Side-chain recognition between an antibody Fv and proteasome assembly chaperone 3

A histidine, able both to form hydrogen bonds and to offer a flat ring for packing, sits in a loop of the target, proteasome assembly chaperone 3 from Nitrososphaerota. The binder is an antibody Fv modelled against this loop and the helices nearby. All structures and effects on binding described here are computed predictions, not measurements.

Target sequence: MSSSDHRTIAVETENRKFDVKILKYENAFFISISEGPSRLGGMIISIGSGPSPSSSEIIPTRQDSLFLKLISQKMASEIRGLCIVSLSVQHELGAGPSKVLIEKITEAIRS

Starting design: VH: QVQLVQSGAEVKKPGASVKVSCKASGYTFTDYDMHWVRQAPGQGLEWMGEINPKYGTTNYNEKFKSRVTMTRDTSTSTVYMELSSLRSEDTAVYYCARGFGFGALALWGQGTTVTVSS VL: DIQMTQSPSSLSASVGDRVTITCRASQGDYLFSAWYQQKPGKAPKLLIYSGSLLQTGVPSRFSGSGSGTDFTFTISSLQPEDIATYYCQQSYSLPYTFGQGTKLEIK

This is the structural model for those sequences.
């Protein structure tokens, strides 16, 4: 059982291991995903309290920018507020790991 | 400029093997998965497998798993696909393609025609 | 393996027409889909990825939409250079699979 404002989950898929840290605030999530060293990487903020979600890149990346946008907008909408997501990986996620990470993070947020 | 350049056309007899190369340039070779897709004459597209060039790990379509081997050489930024025990139905154009996003294939090689005939 | 049922298999339309091609996956999610254009003797070209996003350099007359396992590809105003075969693709699970293709011709 994790605390209501802090969670750490491990996600393994396709022989890759990702550490996910989730900080919950009253109006926001801060989510960091790292593979290997615990580092911040590409980073986006999304706002889900307006008529449509909007996003701004904090630290741009060419790889996985769609993943960052999708998960941050989804989670910002869930909390009707802000979501910041950081991703630090050794290789592009690809379809498989992206699918599993979206599922596991969504599951963690809702529990 | 980002591109994938494949080796030239091959003519093979049944039972032989073929090894197609795909040289990447203009991007960090080890950052993206490389895929192989084939197309028989007048037919659709068939995914054969993928390789992670950083680690050399592979995922093969079960249809080809017993006959296909994908490898890479990071020093030359080149991936290879070898198909053994060739049959006439392996006559096709073989493409390498770089993965993108949620498994789209945004960058394609020019294709390598492999003809298997007795 | 995820089966991709693409329809129609061939289509004739006039310049300026709205063209719609559909693809149904036996399972999966629209987010893990893509659409390709292929002209004779050329490699496929990515047009639409993640269901609805245009690849860089693709004209805005091309669009994708859908929900769940139903994927739709639309050309809003057909142009002569759009003569090609079009393929849908899923990447939800391995092996990746493609639709059988739609051959598009101008009347």
């Amino acid at each position: 059982m994790s605390s209501s404002d802090h969670r750490t989950i491990a996600v393994e898929t396709e022989n890759r291991k990702f550490d996910v840290k989730i900080l919950k605030y009253e109006n926001a999530f801060f989510i960091s995903i790292s593979e290997g060293p615990s580092r911040l990487g590409g980073m986006i903020i999304s706002i889900g309290s307006g008529p449509s979600p909007s996003s701004s890149e904090i630290i741009p990346t060419r790889q996985d920018s769609l993943f960052l946008k999708l998960i941050s907008q989804k989670m910002a909408s869930e909390i009707r507020g802000l979501c910041i997501v950081s991703l630090s990986v050794q290789h592009e996620l690809g379809a498989g790991p992206s699918k599993v990470l979206i599922e596991k993070i969504t599951e963690a947020i809702r529990s | 400029q980002v591109q994938l350049v494949q080796s030239g056309a091959e003519v093979k007899k049944p039972g032989a093997s073929v090894k197609v190369s795909c040289k990447a340039s203009g991007y960090t070779f080890t950052d993206y998965d490389m895929h192989w897709v084939r197309q028989a004459p007048g037919q659709g597209l068939e995914w054969m497998g993928e390789i992670n060039p950083k680690y050399g790990t592979t995922n093969y379509n079960e249809k080809f798993k017993s006959r296909v081997t994908m490898t890479r050489d990071t020093s030359t930024s080149t991936v290879y696909m070898e198909l053994s025990s060739l049959r006439s139905e392996d006559t096709a154009v073989y493409y390498c393609a770089r993965g993108f996003g949620f498994g789209a294939l945004a960058l394609w090689g020019q294709g390598t025609t492999v003809t298997v005939s007795s | 393996d995820i089966q991709m049922t693409q329809s129609p298999s061939s289509l004739s339309a006039s310049v300026g027409d709205r063209v719609t091609i559909t693809c149904r996956a036996s399972q999966g999610d629209y987010l893990f889909s893509a659409w390709y254009q292929q002209k004779p003797g050329k490699a496929p070209k990515l047009l639409i990825y993640s269901g609805s996003l245009l690849q860089t350099g693709v004209p805005s007359r091309f669009s994708g939409s859908g929900s769940g396992t139903d994927f739709t590809f639309t050309i809003s105003s057909l142009q002569p250079e759009d003569i090609a075969t079009y393929y849908c693709q899923q990447s939800y699970s391995l092996p990746y699979t493609f639709g059988q293709g739609t051959k598009l011709e101008i009347k």

Binder residues carry H: for the heavy chain or L: for the light chain, and target residues have no prefix. Numbering is sequential along each chain and follows no antibody scheme.

At the start, CDR-H1 lies along His91 and Glu92, while CDR-H3 and the light chain cover the helical surface around Leu66 and Lys99. Each variant is built on the running best, initially the starting design.

Versus the running best, H:Asp31→Gly is predicted to bind worse. The aspartate, in CDR-H1, rests against Gln63 and uses its backbone to hydrogen-bond with Gln63 and the main chain of Glu92. The variant has no reliable placement, but glycine removes the side chain and may loosen the loop that presents these bonds.

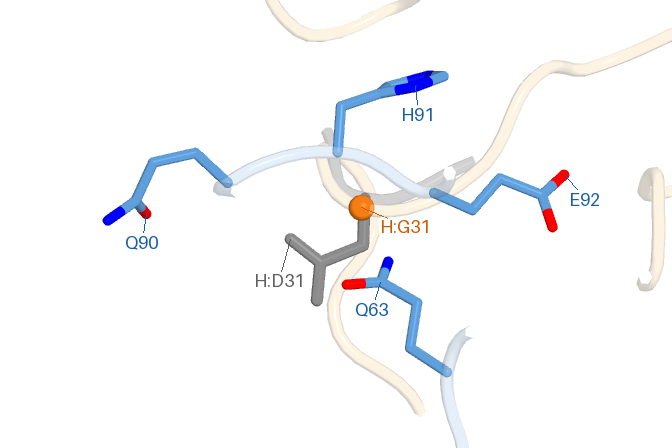
H:Asp31→Gly near Gln63, His91 and Glu92, with the old side chain in gray, the new residue in orange and the target's residues in blue. The close-ups each come from a single predicted structure, whose polar contacts are dashed; the text goes by what most predictions agree on, which may be fewer bonds.

For L:Ser50→Arg, the computed verdict is a large loss. This CDR-L2 serine only grazes Leu66, and the position of the arginine is uncertain. A long, charged side chain probably fits poorly beside so hydrophobic a patch.

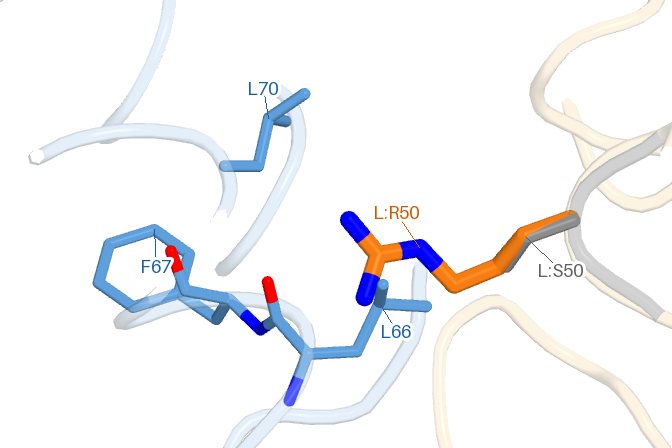
L:Ser50→Arg, laid onto the earlier design's pose, beside Leu66, Phe67 and Leu70.

For the L:Phe32→Glu variant, the modelled interface binds far worse. The phenylalanine, in CDR-L1, lies against Ala95 and Lys99. Glutamate could in principle pair with the lysine, but no dependable arrangement emerges, which suggests that covering the alanine and the lysine's hydrocarbon stem matters more than matching the charge.

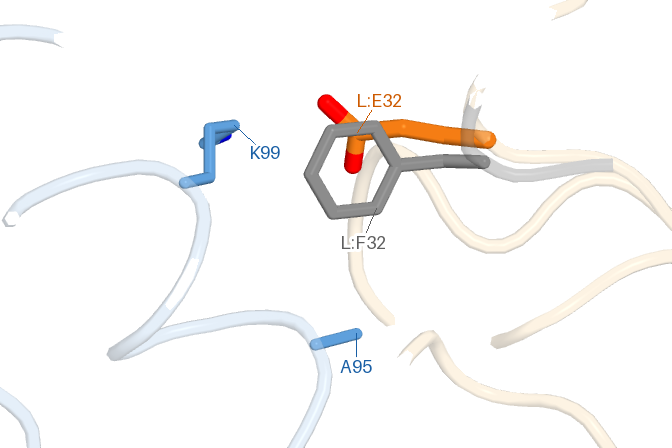
L:Phe32→Glu, laid onto the earlier design's pose, beside Ala95 and Lys99.

Under H:Thr30→Ser, the predicted affinity hardly moves. Either residue at this CDR-H1 position hydrogen-bonds to His91 through its backbone, so the threonine's methyl group seems dispensable. The running best keeps threonine.

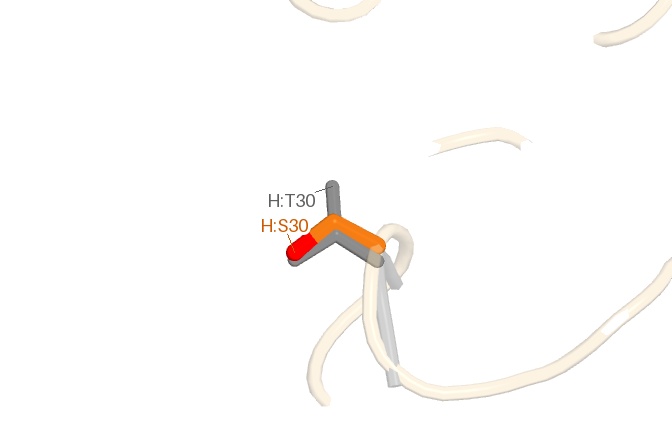
H:Thr30→Ser, with no target residue close enough to be drawn.

Once L:Phe32→Leu is introduced, the computed interaction weakens sharply. The ring that covers Ala95 and Lys99 is gone, and the variant cannot be placed with confidence. Since leucine and glutamate both fare badly, the position probably needs the size or flat face of a ring, beyond simple hydrophobicity.

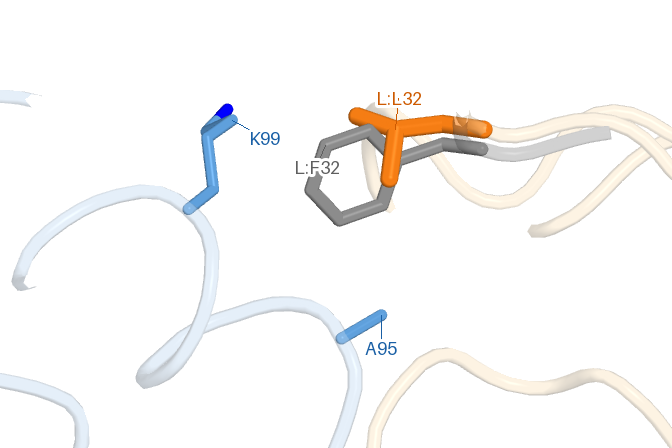
L:Phe32→Leu, superimposed on the earlier design's pose, with Ala95 and Lys99.

Versus the running best, H:Asp31→Arg is predicted to bind better. Arginine keeps the main-chain bond with Glu92, hydrogen-bonds to Gln63 and to the backbone of Val89 and Gln90, and lies against Gln90. Its reach and its donor groups plausibly suit this loop, as may the removal of a negative charge near Glu92. Elsewhere, H:Gly101 gains a backbone bond to Glu92, while those from H:Thr30 to His91 and from H:Asp33 to Glu92 lapse, and H:Tyr32 leaves Gln63. The substitution is carried forward.

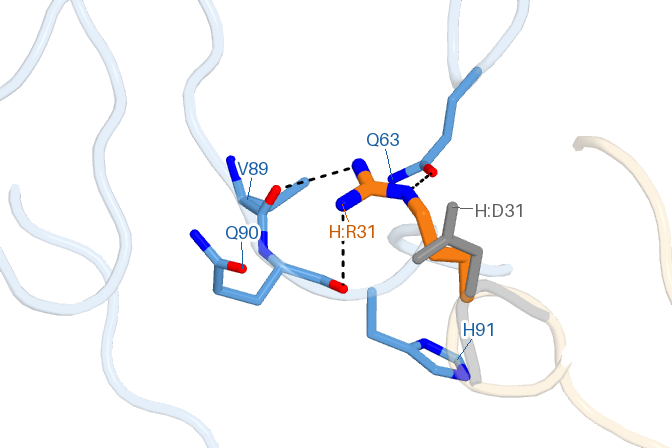
H:Asp31→Arg among Gln63, Val89, Gln90 and His91.

For H:Pro53→Thr, the computed verdict is a gain. Both residues at this CDR-H2 position merely brush His91, so direct contact does not explain it. Replacing the rigid proline may let the neighboring loops resettle: H:Thr30, H:Tyr32 and H:Asp33 recover the contacts just lost, while H:Lys54 leaves Gln90 and H:Gly101 releases Glu92. The threonine joins H:Arg31 in the running best.

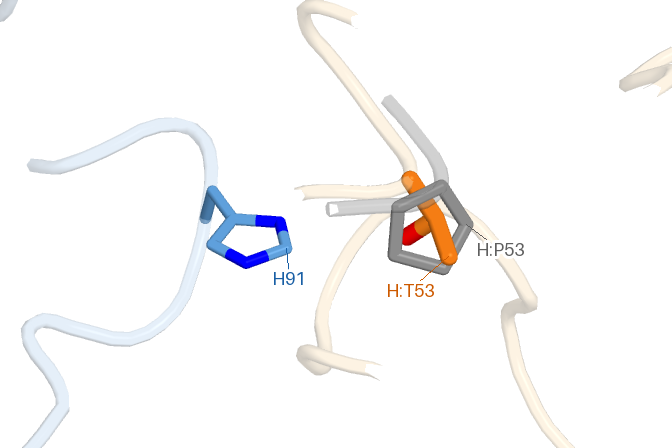
H:Pro53→Thr next to His91.

For the variant combining H:Asp33→Asn and L:Tyr92→Arg, the modelled interface binds far worse. In CDR-H1, asparagine keeps the backbone bonds to His91 and Glu92 but gives up the aspartate's side-chain bond and packing with His91, leaning on Glu92 instead. In CDR-L3, arginine still lies against Lys99, but loses the tyrosine's backbone bond to it and brings like charges together. Repulsion is a plausible cause, though this pair alone cannot apportion the loss.

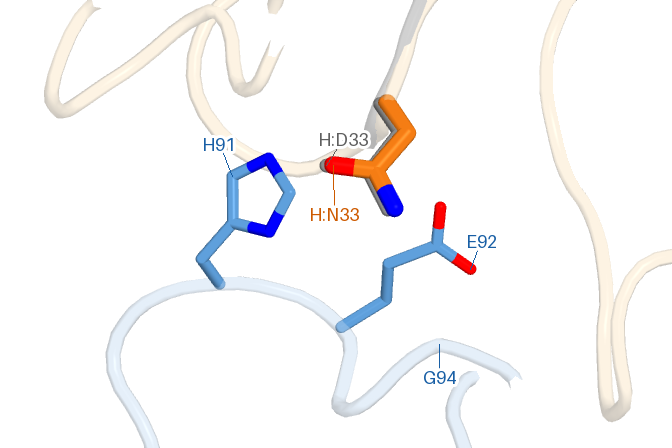
H:Asp33→Asn, one of the paired substitutions, with His91, Glu92 and Gly94.

Under H:Gly103→Tyr, the predicted affinity moves steeply downward. The glycine, in CDR-H3, makes only glancing contact with Ala95, and the variant yields no trustworthy geometry. There may be no room for a ring here, or the loop may need a backbone conformation that glycine adopts most easily.

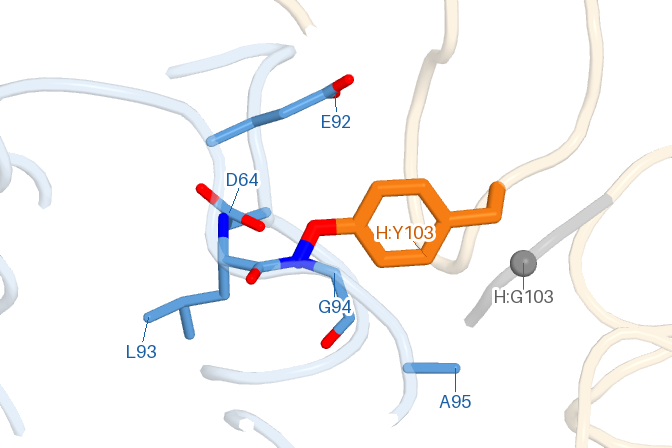
H:Gly103→Tyr near Asp64, Glu92, Leu93, Gly94 and Ala95.

Once H:Asp33→Glu and H:Gly103→Asp are introduced, the computed interaction weakens greatly. The original aspartate bonds to His91 and already sits close to the like charge of Glu92, while the glycine just reaches Ala95. The new contacts are uncertain. Extra bulk and negative charge near Glu92 could both be costly, and neither substitution can be singled out.

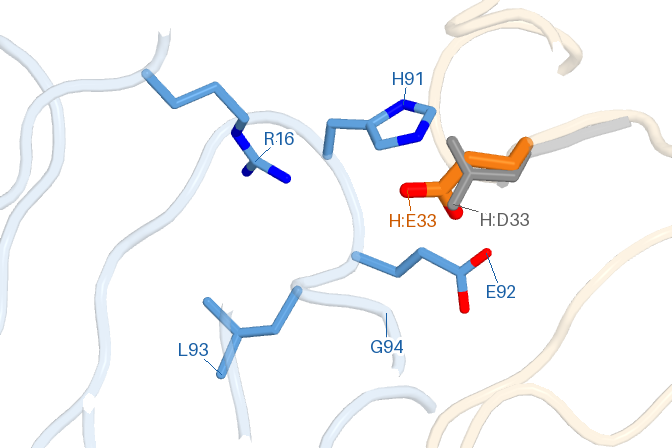
H:Asp33→Glu, laid onto the earlier design's pose, near Arg16, His91 and Glu92.

Versus the running best, H:Asp33→Asn alone is predicted to bind about equally well. Asparagine stays against His91 and keeps the backbone bond to Glu92, but the hydrogen bonds from this position to His91 disappear, as does the one from H:Arg31 to Gln63. Relief of repulsion with Glu92 may offset these losses. The substitution is not kept, but it points to L:Tyr92→Arg as the likely source of the loss when the two are paired.

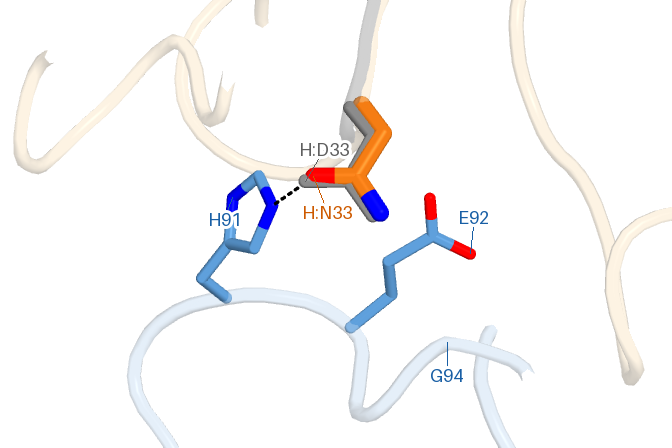
H:Asp33→Asn on its own, with His91, Glu92 and Gly94.

For H:Phe102→Leu, the computed verdict is neutral. The CDR-H3 phenylalanine nestles among Leu66, Phe67, Leu70 and Ser98, whereas leucine reaches only Leu66. The contacts do not explain why this costs so little, although a smaller hydrophobic group evidently can serve in the model. Phenylalanine stays.

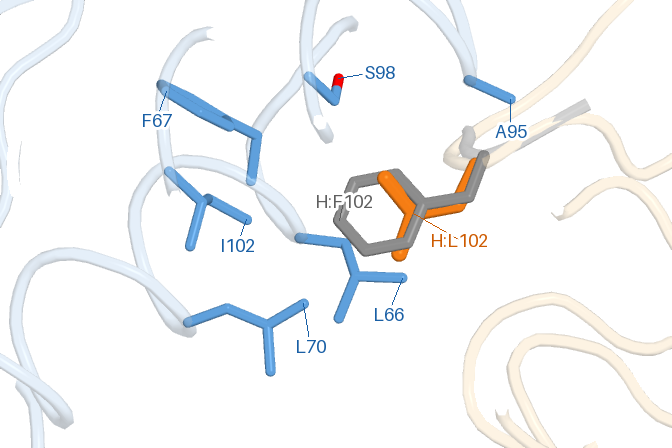
H:Phe102→Leu among Leu66, Phe67, Leu70, Ser98 and Ile102.

For the H:Tyr55→Phe variant, the modelled interface binds much as before. In the running best, this CDR-H2 tyrosine lies against Arg16 and hydrogen-bonds to Glu35. Lacking the hydroxyl, phenylalanine settles against Gln90 instead, perhaps exchanging one modest interaction for another. Tyrosine is retained.

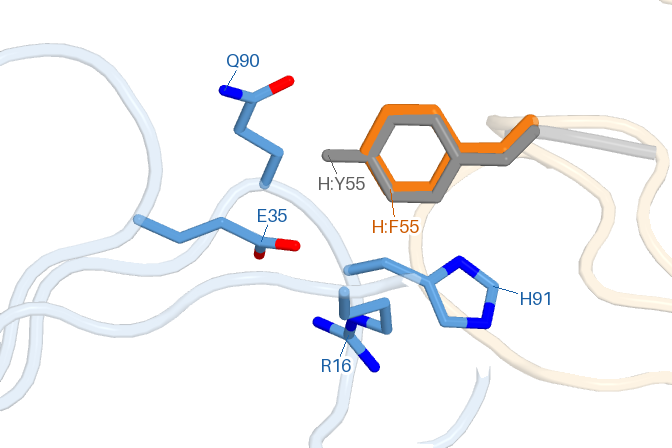
H:Tyr55→Phe with Arg16, Glu35, Gln90 and His91.

Under H:Asp33→Ser together with L:Leu53→Tyr, the predicted affinity moves upward. Serine gives up packing against His91 but preserves the side-chain hydrogen bond to it and the backbone bonds to His91 and Glu92, with no negative charge beside the glutamate. In CDR-L2, tyrosine rests on Leu66 as leucine does, possibly covering it more broadly. Either change could account for the gain, and both are carried forward.

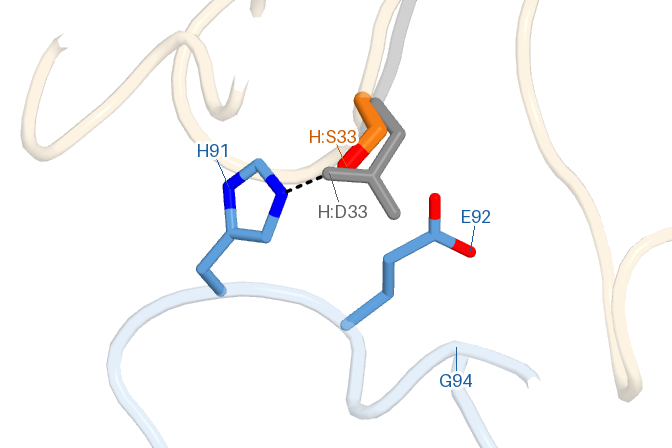
H:Asp33→Ser, one of the paired substitutions, with His91, Glu92 and Gly94.

Once H:Phe102→Tyr and H:Gly103→Ile are introduced, the computed interaction weakens severely. The pair adds a hydroxyl to the ring that faces Leu66, Phe67 and Leu70, and a branched side chain beside Ala95, and no credible placement results. Crowding at H:103 would agree with the other variants that replace this glycine, but the hydroxyl may also contribute.

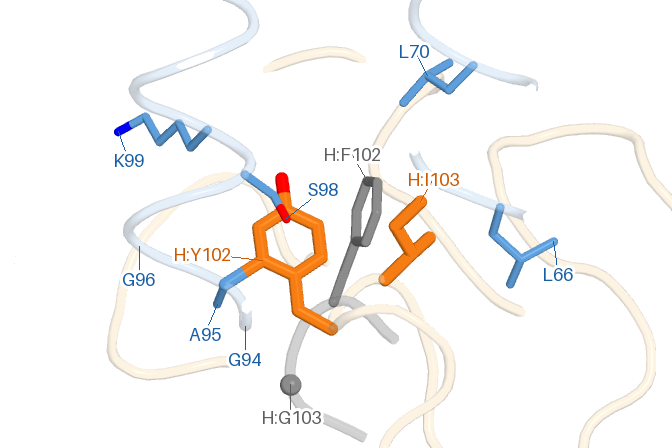
H:Phe102→Tyr and H:Gly103→Ile near Leu66, Leu70, Ala95, Ser98 and Lys99.

The best design overall carries H:Asp31→Arg, H:Asp33→Ser, H:Pro53→Thr and L:Leu53→Tyr. It is predicted to bind far better than the starting design, and its interface is modelled with confidence.

Final design: VH: QVQLVQSGAEVKKPGASVKVSCKASGYTFTRYSMHWVRQAPGQGLEWMGEINTKYGTTNYNEKFKSRVTMTRDTSTSTVYMELSSLRSEDTAVYYCARGFGFGALALWGQGTTVTVSS VL: DIQMTQSPSSLSASVGDRVTITCRASQGDYLFSAWYQQKPGKAPKLLIYSGSYLQTGVPSRFSGSGSGTDFTFTISSLQPEDIATYYCQQSYSLPYTFGQGTKLEIK

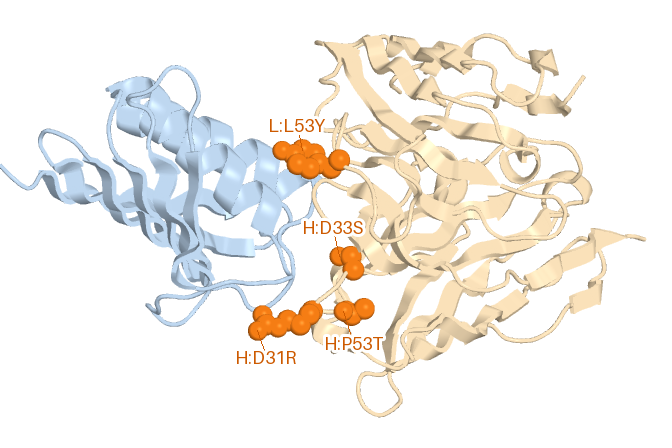
The whole final complex, with the target in pale blue, the binder in pale orange and the side chains that differ from the start as orange spheres.

Along the target loop from Val89 to Glu92, the predictions favor hydrogen bonding, much of it through the backbone of CDR-H1. They prefer a long, positively charged donor at H:31 and, nearby, threonine over proline at H:53. A small, neutral partner for His91 at H:33 is favored together with tyrosine over Leu66 at L:53. On the helices, they favor an aromatic ring at L:32 against Ala95 and Lys99, tyrosine at L:92 beside Lys99, and a hydrophobic residue at H:102, either phenylalanine or leucine. Conservative changes at H:30 and H:55 make little predicted difference.

The predictions argue against glycine at H:31, against losing the ring at L:32, and probably against a positive charge at L:92. They also favor leaving H:Gly103 and L:Ser50 small, a reminder that a residue making little contact does not necessarily have room to grow.